# Designing a minibinder for an EthD family reductase

The target was an EthD family reductase from Alphaproteobacteria.

Target sequence: MTEQTGPTIVYVSYQGTPETHFDREYYVTQHIPLLTRSWQPHGLESAAAFFRAVDEPGTIAICELRFRDADALTAAMAAPETQAVMADVAQFTAIKPMRVRAAAM

Starting binder: MFEELAKEFKEEIIEILRRYNKDFKEEDFRLLILEKPSGSKMILLLKKKDKEIPMEFEFSPKEIEDPEPVREKLRAFLEKLRSFLESQ

In silico complex, binder last:
Amino acid sequence: MTEQTGPTIVYVSYQGTPETHFDREYYVTQHIPLLTRSWQPHGLESAAAFFRAVDEPGTIAICELRFRDADALTAAMAAPETQAVMADVAQFTAIKPMRVRAAAM
Amino acid sequence: MFEELAKEFKEEIIEILRRYNKDFKEEDFRLLILEKPSGSKMILLLKKKDKEIPMEFEFSPKEIEDPEPVREKLRAFLEKLRSFLESQ
Repeated sequence: MTEQTGPTIVYVSYQGTPETHFDREYYVTQHIPLLTRSWQPHGLESAAAFFRAVDEPGTIAICELRFRDADALTAAMAAPETQAVMADVAQFTAIKPMRVRAAAM
Repeated sequence: MFEELAKEFKEEIIEILRRYNKDFKEEDFRLLILEKPSGSKMILLLKKKDKEIPMEFEFSPKEIEDPEPVREKLRAFLEKLRSFLESQ
């Protein structure tokens, strides 16, 4: 038996190197607000950006998204606004984002 | 196997973090898994002060089959975490 009614948390990661272009300021001040206003009507509860603390290849950024439930996440991904959110990625990076999951526990 | 090792690793991470800030709790960090055909990557997020990714480590599909090489990597990453925190 797992959680039946808890929030659904999704992580979106950006994999690259210290030389890979990723405009952190745009991400925080433009992209996160865009996805927030686009997905709040569909049950987004919070969005948080994490950035790599050292100059090493690998994960350079992750966004933690909290949705009310799995149906909210599904509705958000299917919403017309989502096309604009995805198109906005080109404004701050050429990296194709990848979904990740939390380790158990 | 990964879940069991991740739980043990989380407890050790909390102990290290609390040496540098006694108010750290389990909710102040997250271990994430990114799985690829070439192997797996475990990514540490710190959520309390600055939202940052101090470290990650990778292991091959072969390493996943044997917990001792993975445990040795985890121990090395704990030492790297200590060094990171000391440099802050």

All structures and binding outcomes here were computed rather than measured.

## Step 1

It would seem that Arg30→Tyr, Leu32→Arg and Glu35→Lys left the binder's predicted affinity far lower. Its Arg30 had hydrogen-bonded to target Tyr11, and its Leu32 had rested against target Tyr11 and Ala102. The variant could not be placed reliably, so burying a charge at position 32 was only a plausible cause. The starting design was kept.

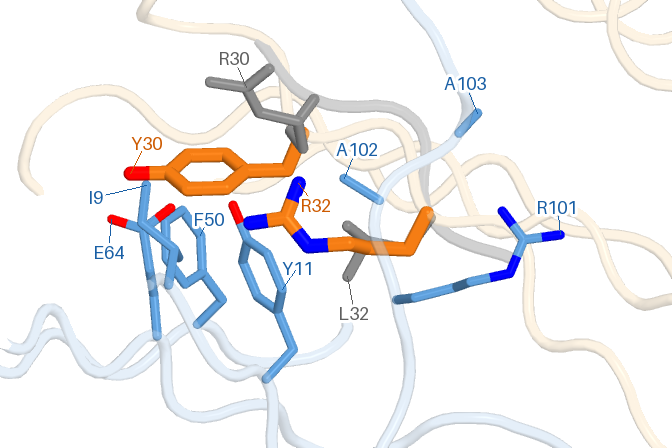
Leu32→Arg and Arg30→Tyr overlaid on the earlier pose near target Tyr11 and Ala102, with old side chains gray, new ones orange and target residues blue. Here and below, any dashes link polar atoms that lie close in one sampled model; the text counts only contacts that most of the models share.

## Step 2

The Lys7→Ile, Lys51→Gln variant showed essentially unchanged predicted binding and was not kept. Position 7 stayed off the interface. Binder Gln51 still met target Phe50 and Phe51, trading contact with target Ala48 for a hydrogen bond to the neighbouring Ala49 backbone.

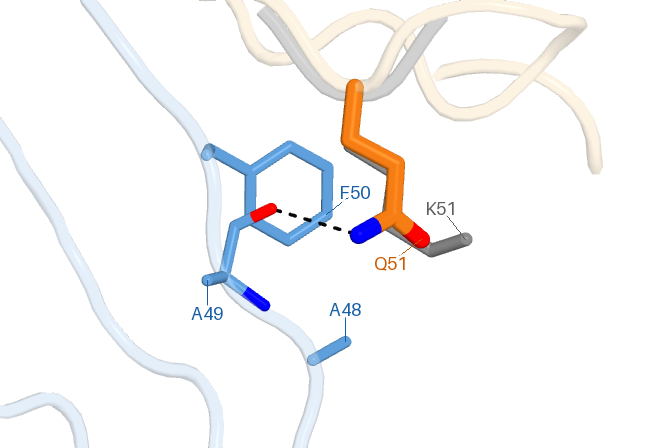
Lys51→Gln beside target Ala48, Ala49 and Phe50.

## Step 3

Ala6→Leu, Arg30→Lys and Ile33→Val were assessed together, and the computed verdict was neutral. Binder Leu6 and Val33 reached target Met105, and the new lysine formed a salt bridge with target Glu64, but binder Leu45 left target Tyr11. The starting design remained.

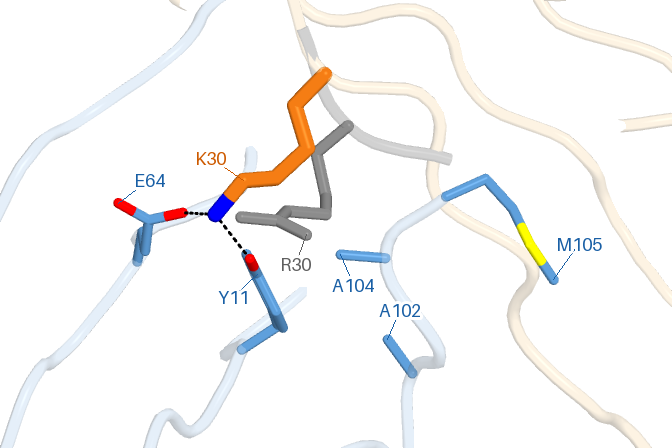
Arg30→Lys near target Tyr11, Glu64 and Ala104.

## Step 4

Against the best design so far, Glu3→Phe with Lys51→Trp lost on predicted binding and was dropped. Binder Phe3 reached target Ala103, but position 51 lost its backbone hydrogen bond to target Phe51, and binder Lys47 its salt bridge to target Glu64. The bulky indole may have disturbed the strand pairing.

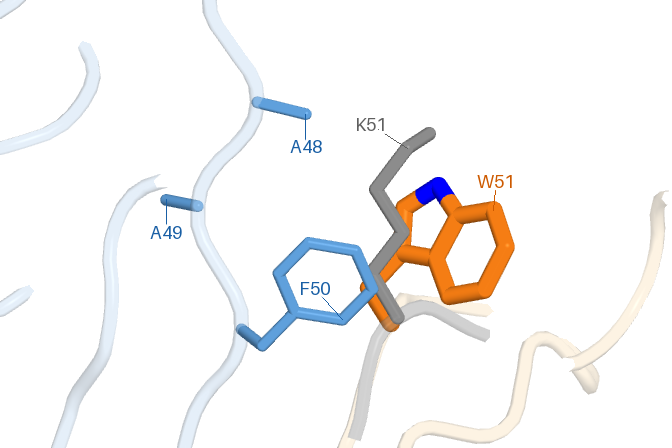
Lys51→Trp beside target Ala48 and Phe50.

## Step 5

Ile53→Val, Pro54→Phe and Phe84→Trp in the binder were expected to raise affinity, and all were carried forward. The pose shifted. Binder Phe54 took over Ile53's place against target Phe50, Phe51, Arg52, Ala61 and Ile62, and also reached target Thr59 and Ile60. It inherited the backbone hydrogen bonds to target Phe51 and Ala53, while binder Val53 and Trp84 lay against that alanine.

Unlike proline, phenylalanine offers a backbone NH for strand pairing and a large ring to bury. That probably helped, though the mutations were not separated.

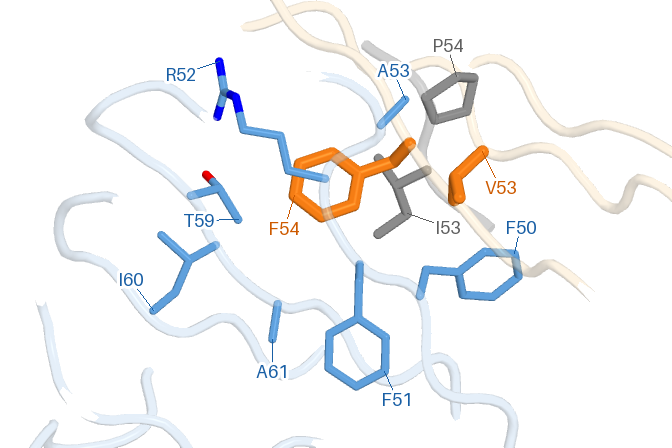
Pro54→Phe and Ile53→Val near target Phe50, Arg52 and Ala53, with the old binder overlaid on the new pose.

## Step 6

Val53→Glu with Phe54→Gln appeared to leave predicted affinity far lower and was rejected. Binder Glu53 still touched target Ala53. Binder Gln54 kept the backbone pairing but no longer nestled against target Phe51, Ile60, Ala61 or Ile62, suggesting that an amide suited this largely nonpolar pocket poorly.

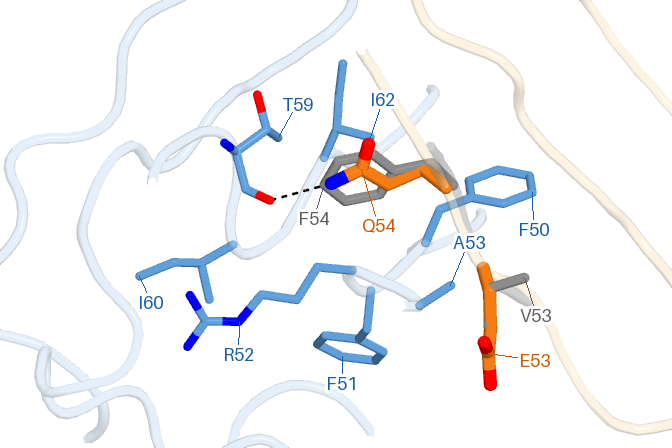
Phe54→Gln and Val53→Glu near target Phe50, Ala53 and Ile62.

## Step 7

The Lys10→Arg, Glu52→Ile, Glu56→Gln variant showed reduced predicted binding and was discarded. Neutral Gln56 in the binder kept its hydrogen bonds to target Thr59 but lost the salt bridge to target Arg52. Position 52 also lost its backbone bond to target Phe51, and position 10 its packing against target Met105, so the cost may have been shared.

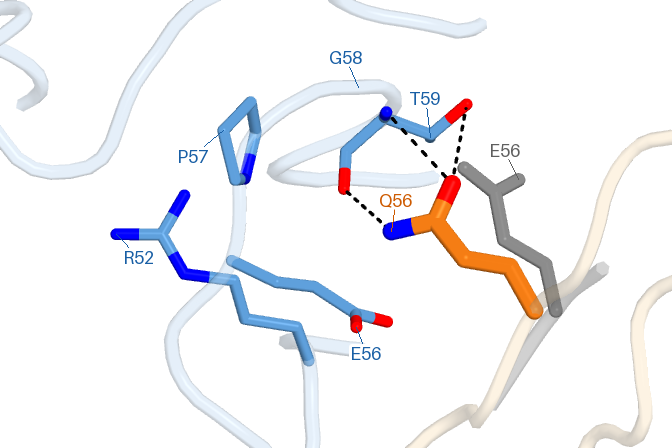
Binder Glu56→Gln near target Arg52 and Thr59.

## Step 8

For Leu45→Met with Glu52→Asp, the computed verdict was neutral, and neither was adopted. Binder Met45 stayed against target Tyr11 and Phe50 and added target Ile62, while binder Asp52 reproduced the glutamate's contacts. Both swaps largely preserved the local chemistry.

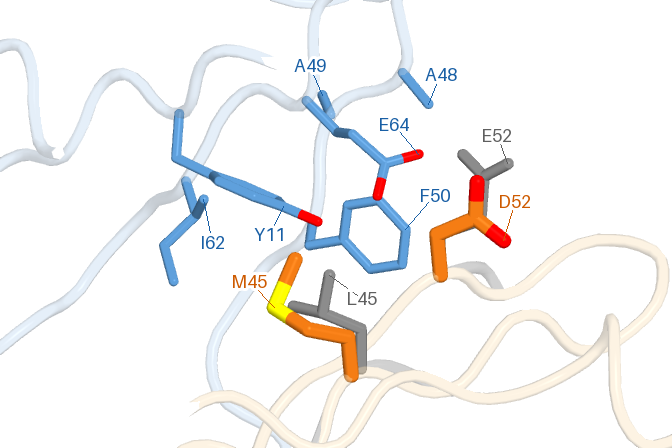
Leu45→Met and Glu52→Asp near target Tyr11, Phe50 and Ile62.

## Step 9

Against the best design so far, Lys36→Arg with Phe54→Ile lost heavily on predicted binding and was dropped. Binder Arg36 reached target Met98. Binder Ile54 kept every pocket contact except target Ile60, but the binder's first strand lost backbone bonds to target Ala103 and Met105. A smaller, branched side chain may have seated the binder differently.

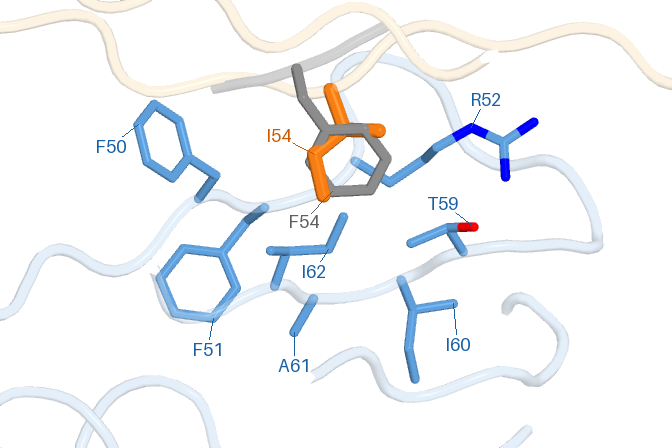
Phe54→Ile among target Phe50, Ile60 and Ile62.

## Step 10

Leu34→Asn, Leu46→Ile and Phe54→Ile were expected to lower affinity and were not kept. Binder Ile54 missed target Arg52 and Ile60, and binder Glu56 lost its salt bridge to that arginine. Position 34 also let go of target Ala102. Isoleucine again looked like an incomplete substitute for the ring.

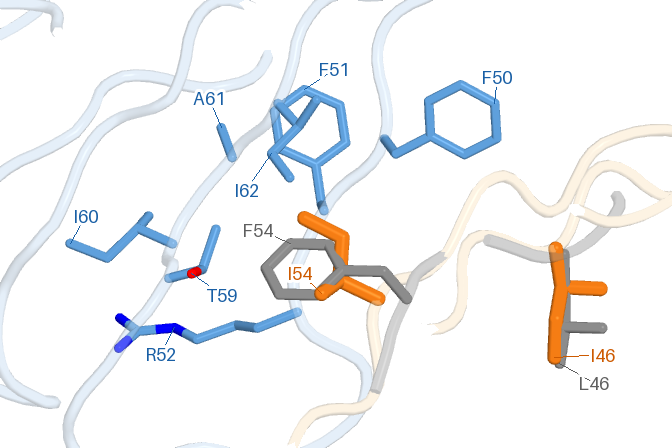
Phe54→Ile and Leu46→Ile with target Phe50, Arg52 and Ile60.

## Step 11

It would seem that Arg30→Ala, Glu52→Tyr and Phe54→Tyr left predicted affinity much lower, so they were rejected. Binder Ala30 gave up the salt bridge to target Glu64, while binder Tyr52 gained target Ala48. Binder Tyr54 kept the pocket contacts and added hydrogen bonds to the target backbone at Thr59 and Ile60. Those bonds may not have repaid burying a hydroxyl, or the missing arginine may have been responsible.

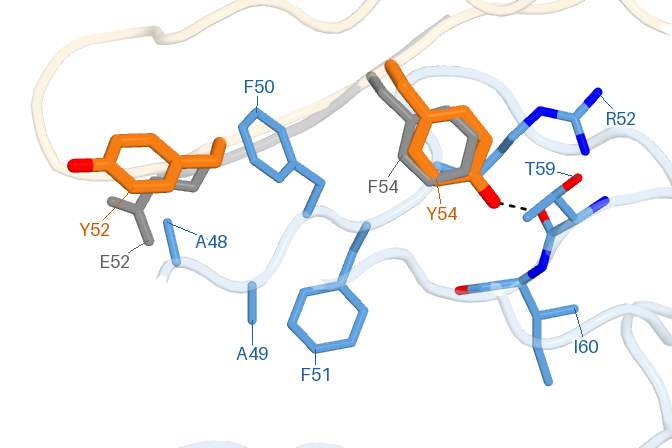
Phe54→Tyr and Glu52→Tyr near target Ala48, Thr59 and Ile60.

## Step 12

The Leu46→Arg, Glu56→Pro variant showed weaker modelled binding and was discarded. Binder Arg46 gained a salt bridge to target Glu64, but the proline could keep neither the bridge to target Arg52 nor the hydrogen bonds to target Thr59. That loss plausibly outweighed the new ion pair.

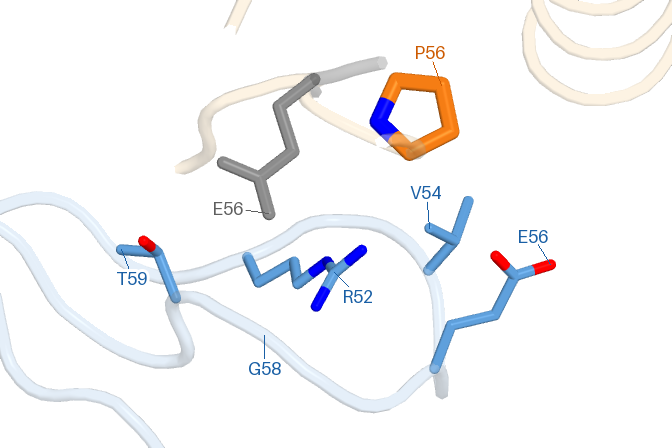
Binder Glu56→Pro near target Arg52 and Thr59.

## Step 13

Val53→Gln and Phe54→Gln were assessed, and the verdict was a predicted loss, so neither was kept. Position 53 still met target Ala53. As in step 6, binder Gln54 hydrogen-bonded to the target's Thr59 backbone but abandoned much of the pocket, apparently a poor exchange.

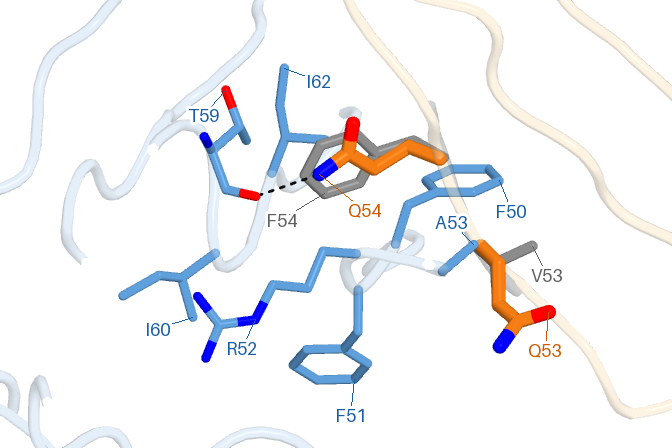
Phe54→Gln and Val53→Gln near target Ala53, Thr59 and Ile62.

## Step 14

Against the best design so far, Leu34→Val with Met42→Ala roughly tied on predicted binding and was not adopted. Binder Val34 still covered target Val100 and Ala102, while binder Ala42 only grazed target Met105. Trimming these side chains seemed to cost little.

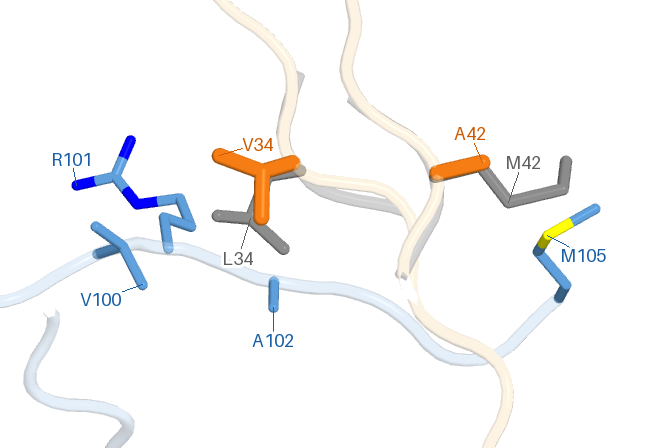
Leu34→Val and Met42→Ala near target Val100, Ala102 and Met105.

## Step 15

Ile33→Val and Lys48→His were expected to raise affinity, and the variant became the best design so far. Like the isoleucine, binder Val33 paired with the target's Ala103 backbone and touched target Met105. Position 48 had no lasting target contact before or after. The contacts did not explain the gain.

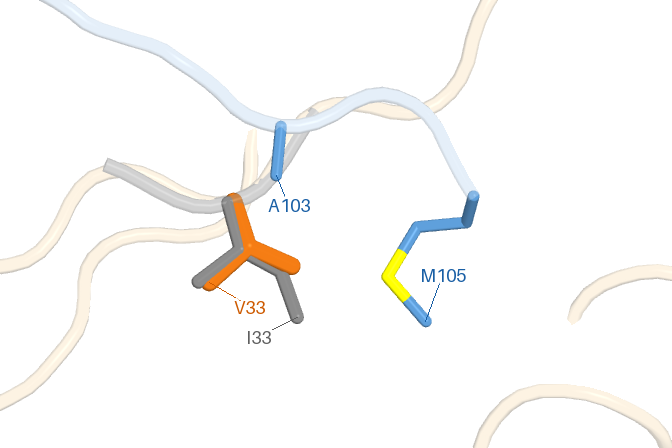
Ile33→Val beside target Ala103 and Met105.

## Step 16

Leu45→His, Glu52→Ala and Phe54→Tyr appeared to leave predicted affinity far lower and were rejected. No dependable model of the complex emerged. Binder Leu45 and Phe54 had both leaned on target Phe50 and Ile62, so adding two polar groups may have spoiled a shared hydrophobic patch.

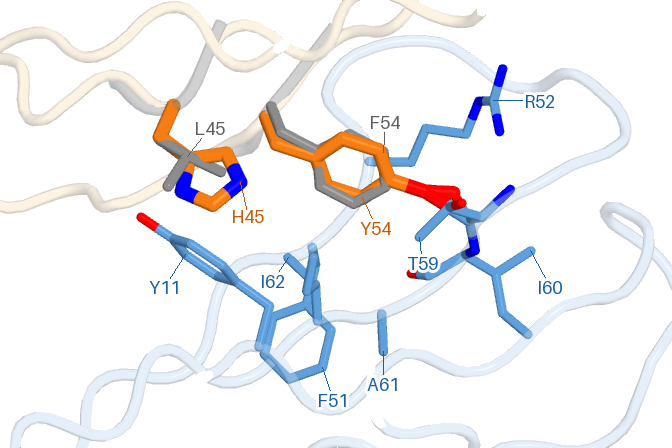
Phe54→Tyr and Leu45→His with target Tyr11, Ile60 and Ile62.

## Step 17

The Arg30→Leu, Leu32→Lys variant showed greatly reduced predicted binding and was dropped. Position 30 lost its salt bridge to target Glu64, and binder Lys32 only brushed target Tyr11 and Ala102, which leucine had covered. As in step 1, a charge at position 32 looked unfavorable, although binder Arg30 was removed both times.

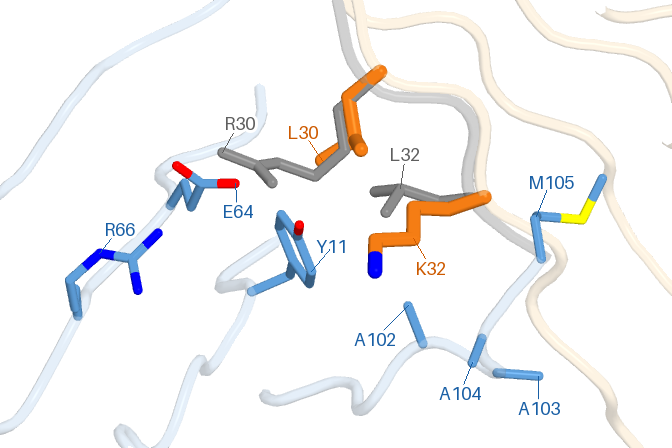
Leu32→Lys and Arg30→Leu near target Tyr11, Glu64 and Ala102.

## Step 18

For Lys10→Glu, Leu32→Val and Val53→Pro, the computed verdict was a loss, and none was kept. Binder Glu10 lost hold of target Met105, perhaps repelled by the chain's terminal carboxylate. The binder's shorter Val32 kept target Tyr11 but not Ala102 or Ala104. The proline still touched target Ala53.

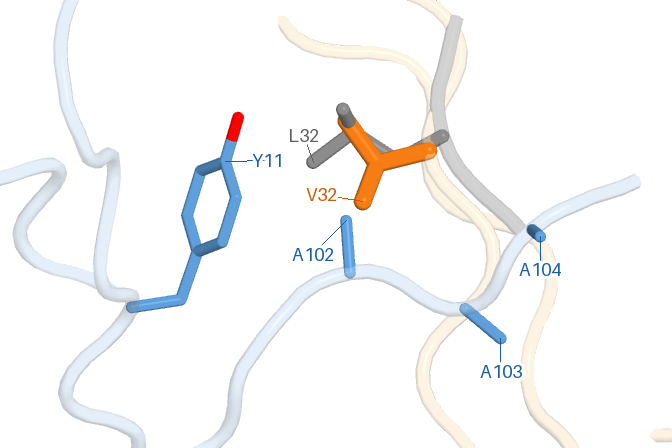
Leu32→Val near target Tyr11, Ala102 and Ala104.

## Step 19

Against the best design so far, Met42→Val with Glu52→Phe won on predicted binding and was kept. Binder Val42 settled against target Met105, which the methionine had no longer touched steadily. Binder Phe52 retained target Phe50 and the backbone bond to target Phe51, and extended to target Ala48. Either added nonpolar contact could have contributed.

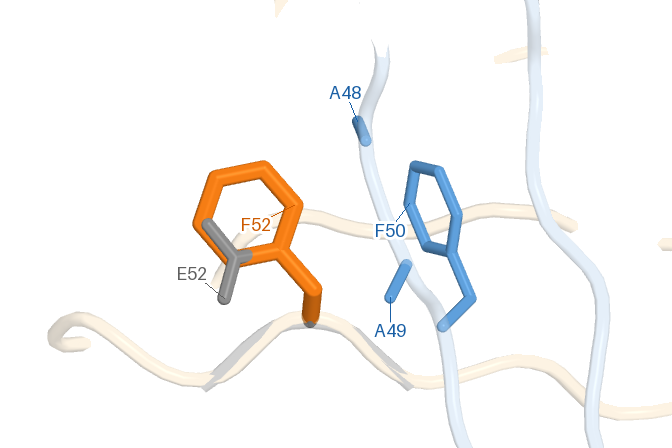
Glu52→Phe beside target Ala48, Ala49 and Phe50.

## Final design

Step 19 gave the best design overall, predicted to bind far better than the start, with a confidently modelled interface. It carried Ile33→Val, Met42→Val, Lys48→His, Glu52→Phe, Ile53→Val, Pro54→Phe and Phe84→Trp.

Final binder: MFEELAKEFKEEIIEILRRYNKDFKEEDFRLLVLEKPSGSKVILLLKHKDKFVFMEFEFSPKEIEDPEPVREKLRAFLEKLRSWLESQ

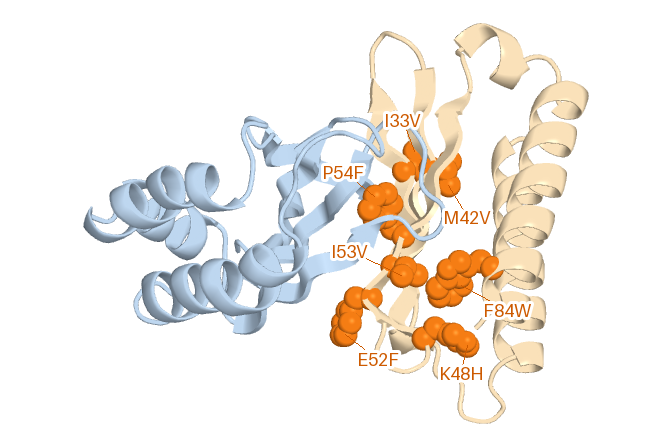
The final complex, with the target pale blue, the binder pale orange and side chains changed from the start as orange spheres.

## What this target wants

The predictions favored backbone pairing along two target segments: binder positions 31 and 33 with target Met105 and Ala103, and binder positions 52 and 54 with target Phe51 and Ala53. The clearest side-chain preference was binder Phe54, in the pocket lined by target residues 50–52 and 59–62.

Around it, the favored design used nonpolar side chains: Leu32 and Leu45 on target Tyr11, Phe52 on target Phe50, and Val33 and Val42 on target Met105. Its basic residue at 30 faced target Glu64, its Glu56 engaged target Arg52 and Thr59, and its Lys10 held the target's Met105 backbone.

The predictions disfavored variants that replaced binder Phe54 with glutamine, isoleucine or even tyrosine, put a positive charge at 32, or removed the acid at 56. These mutations always came with others, so their individual effects remained inferences.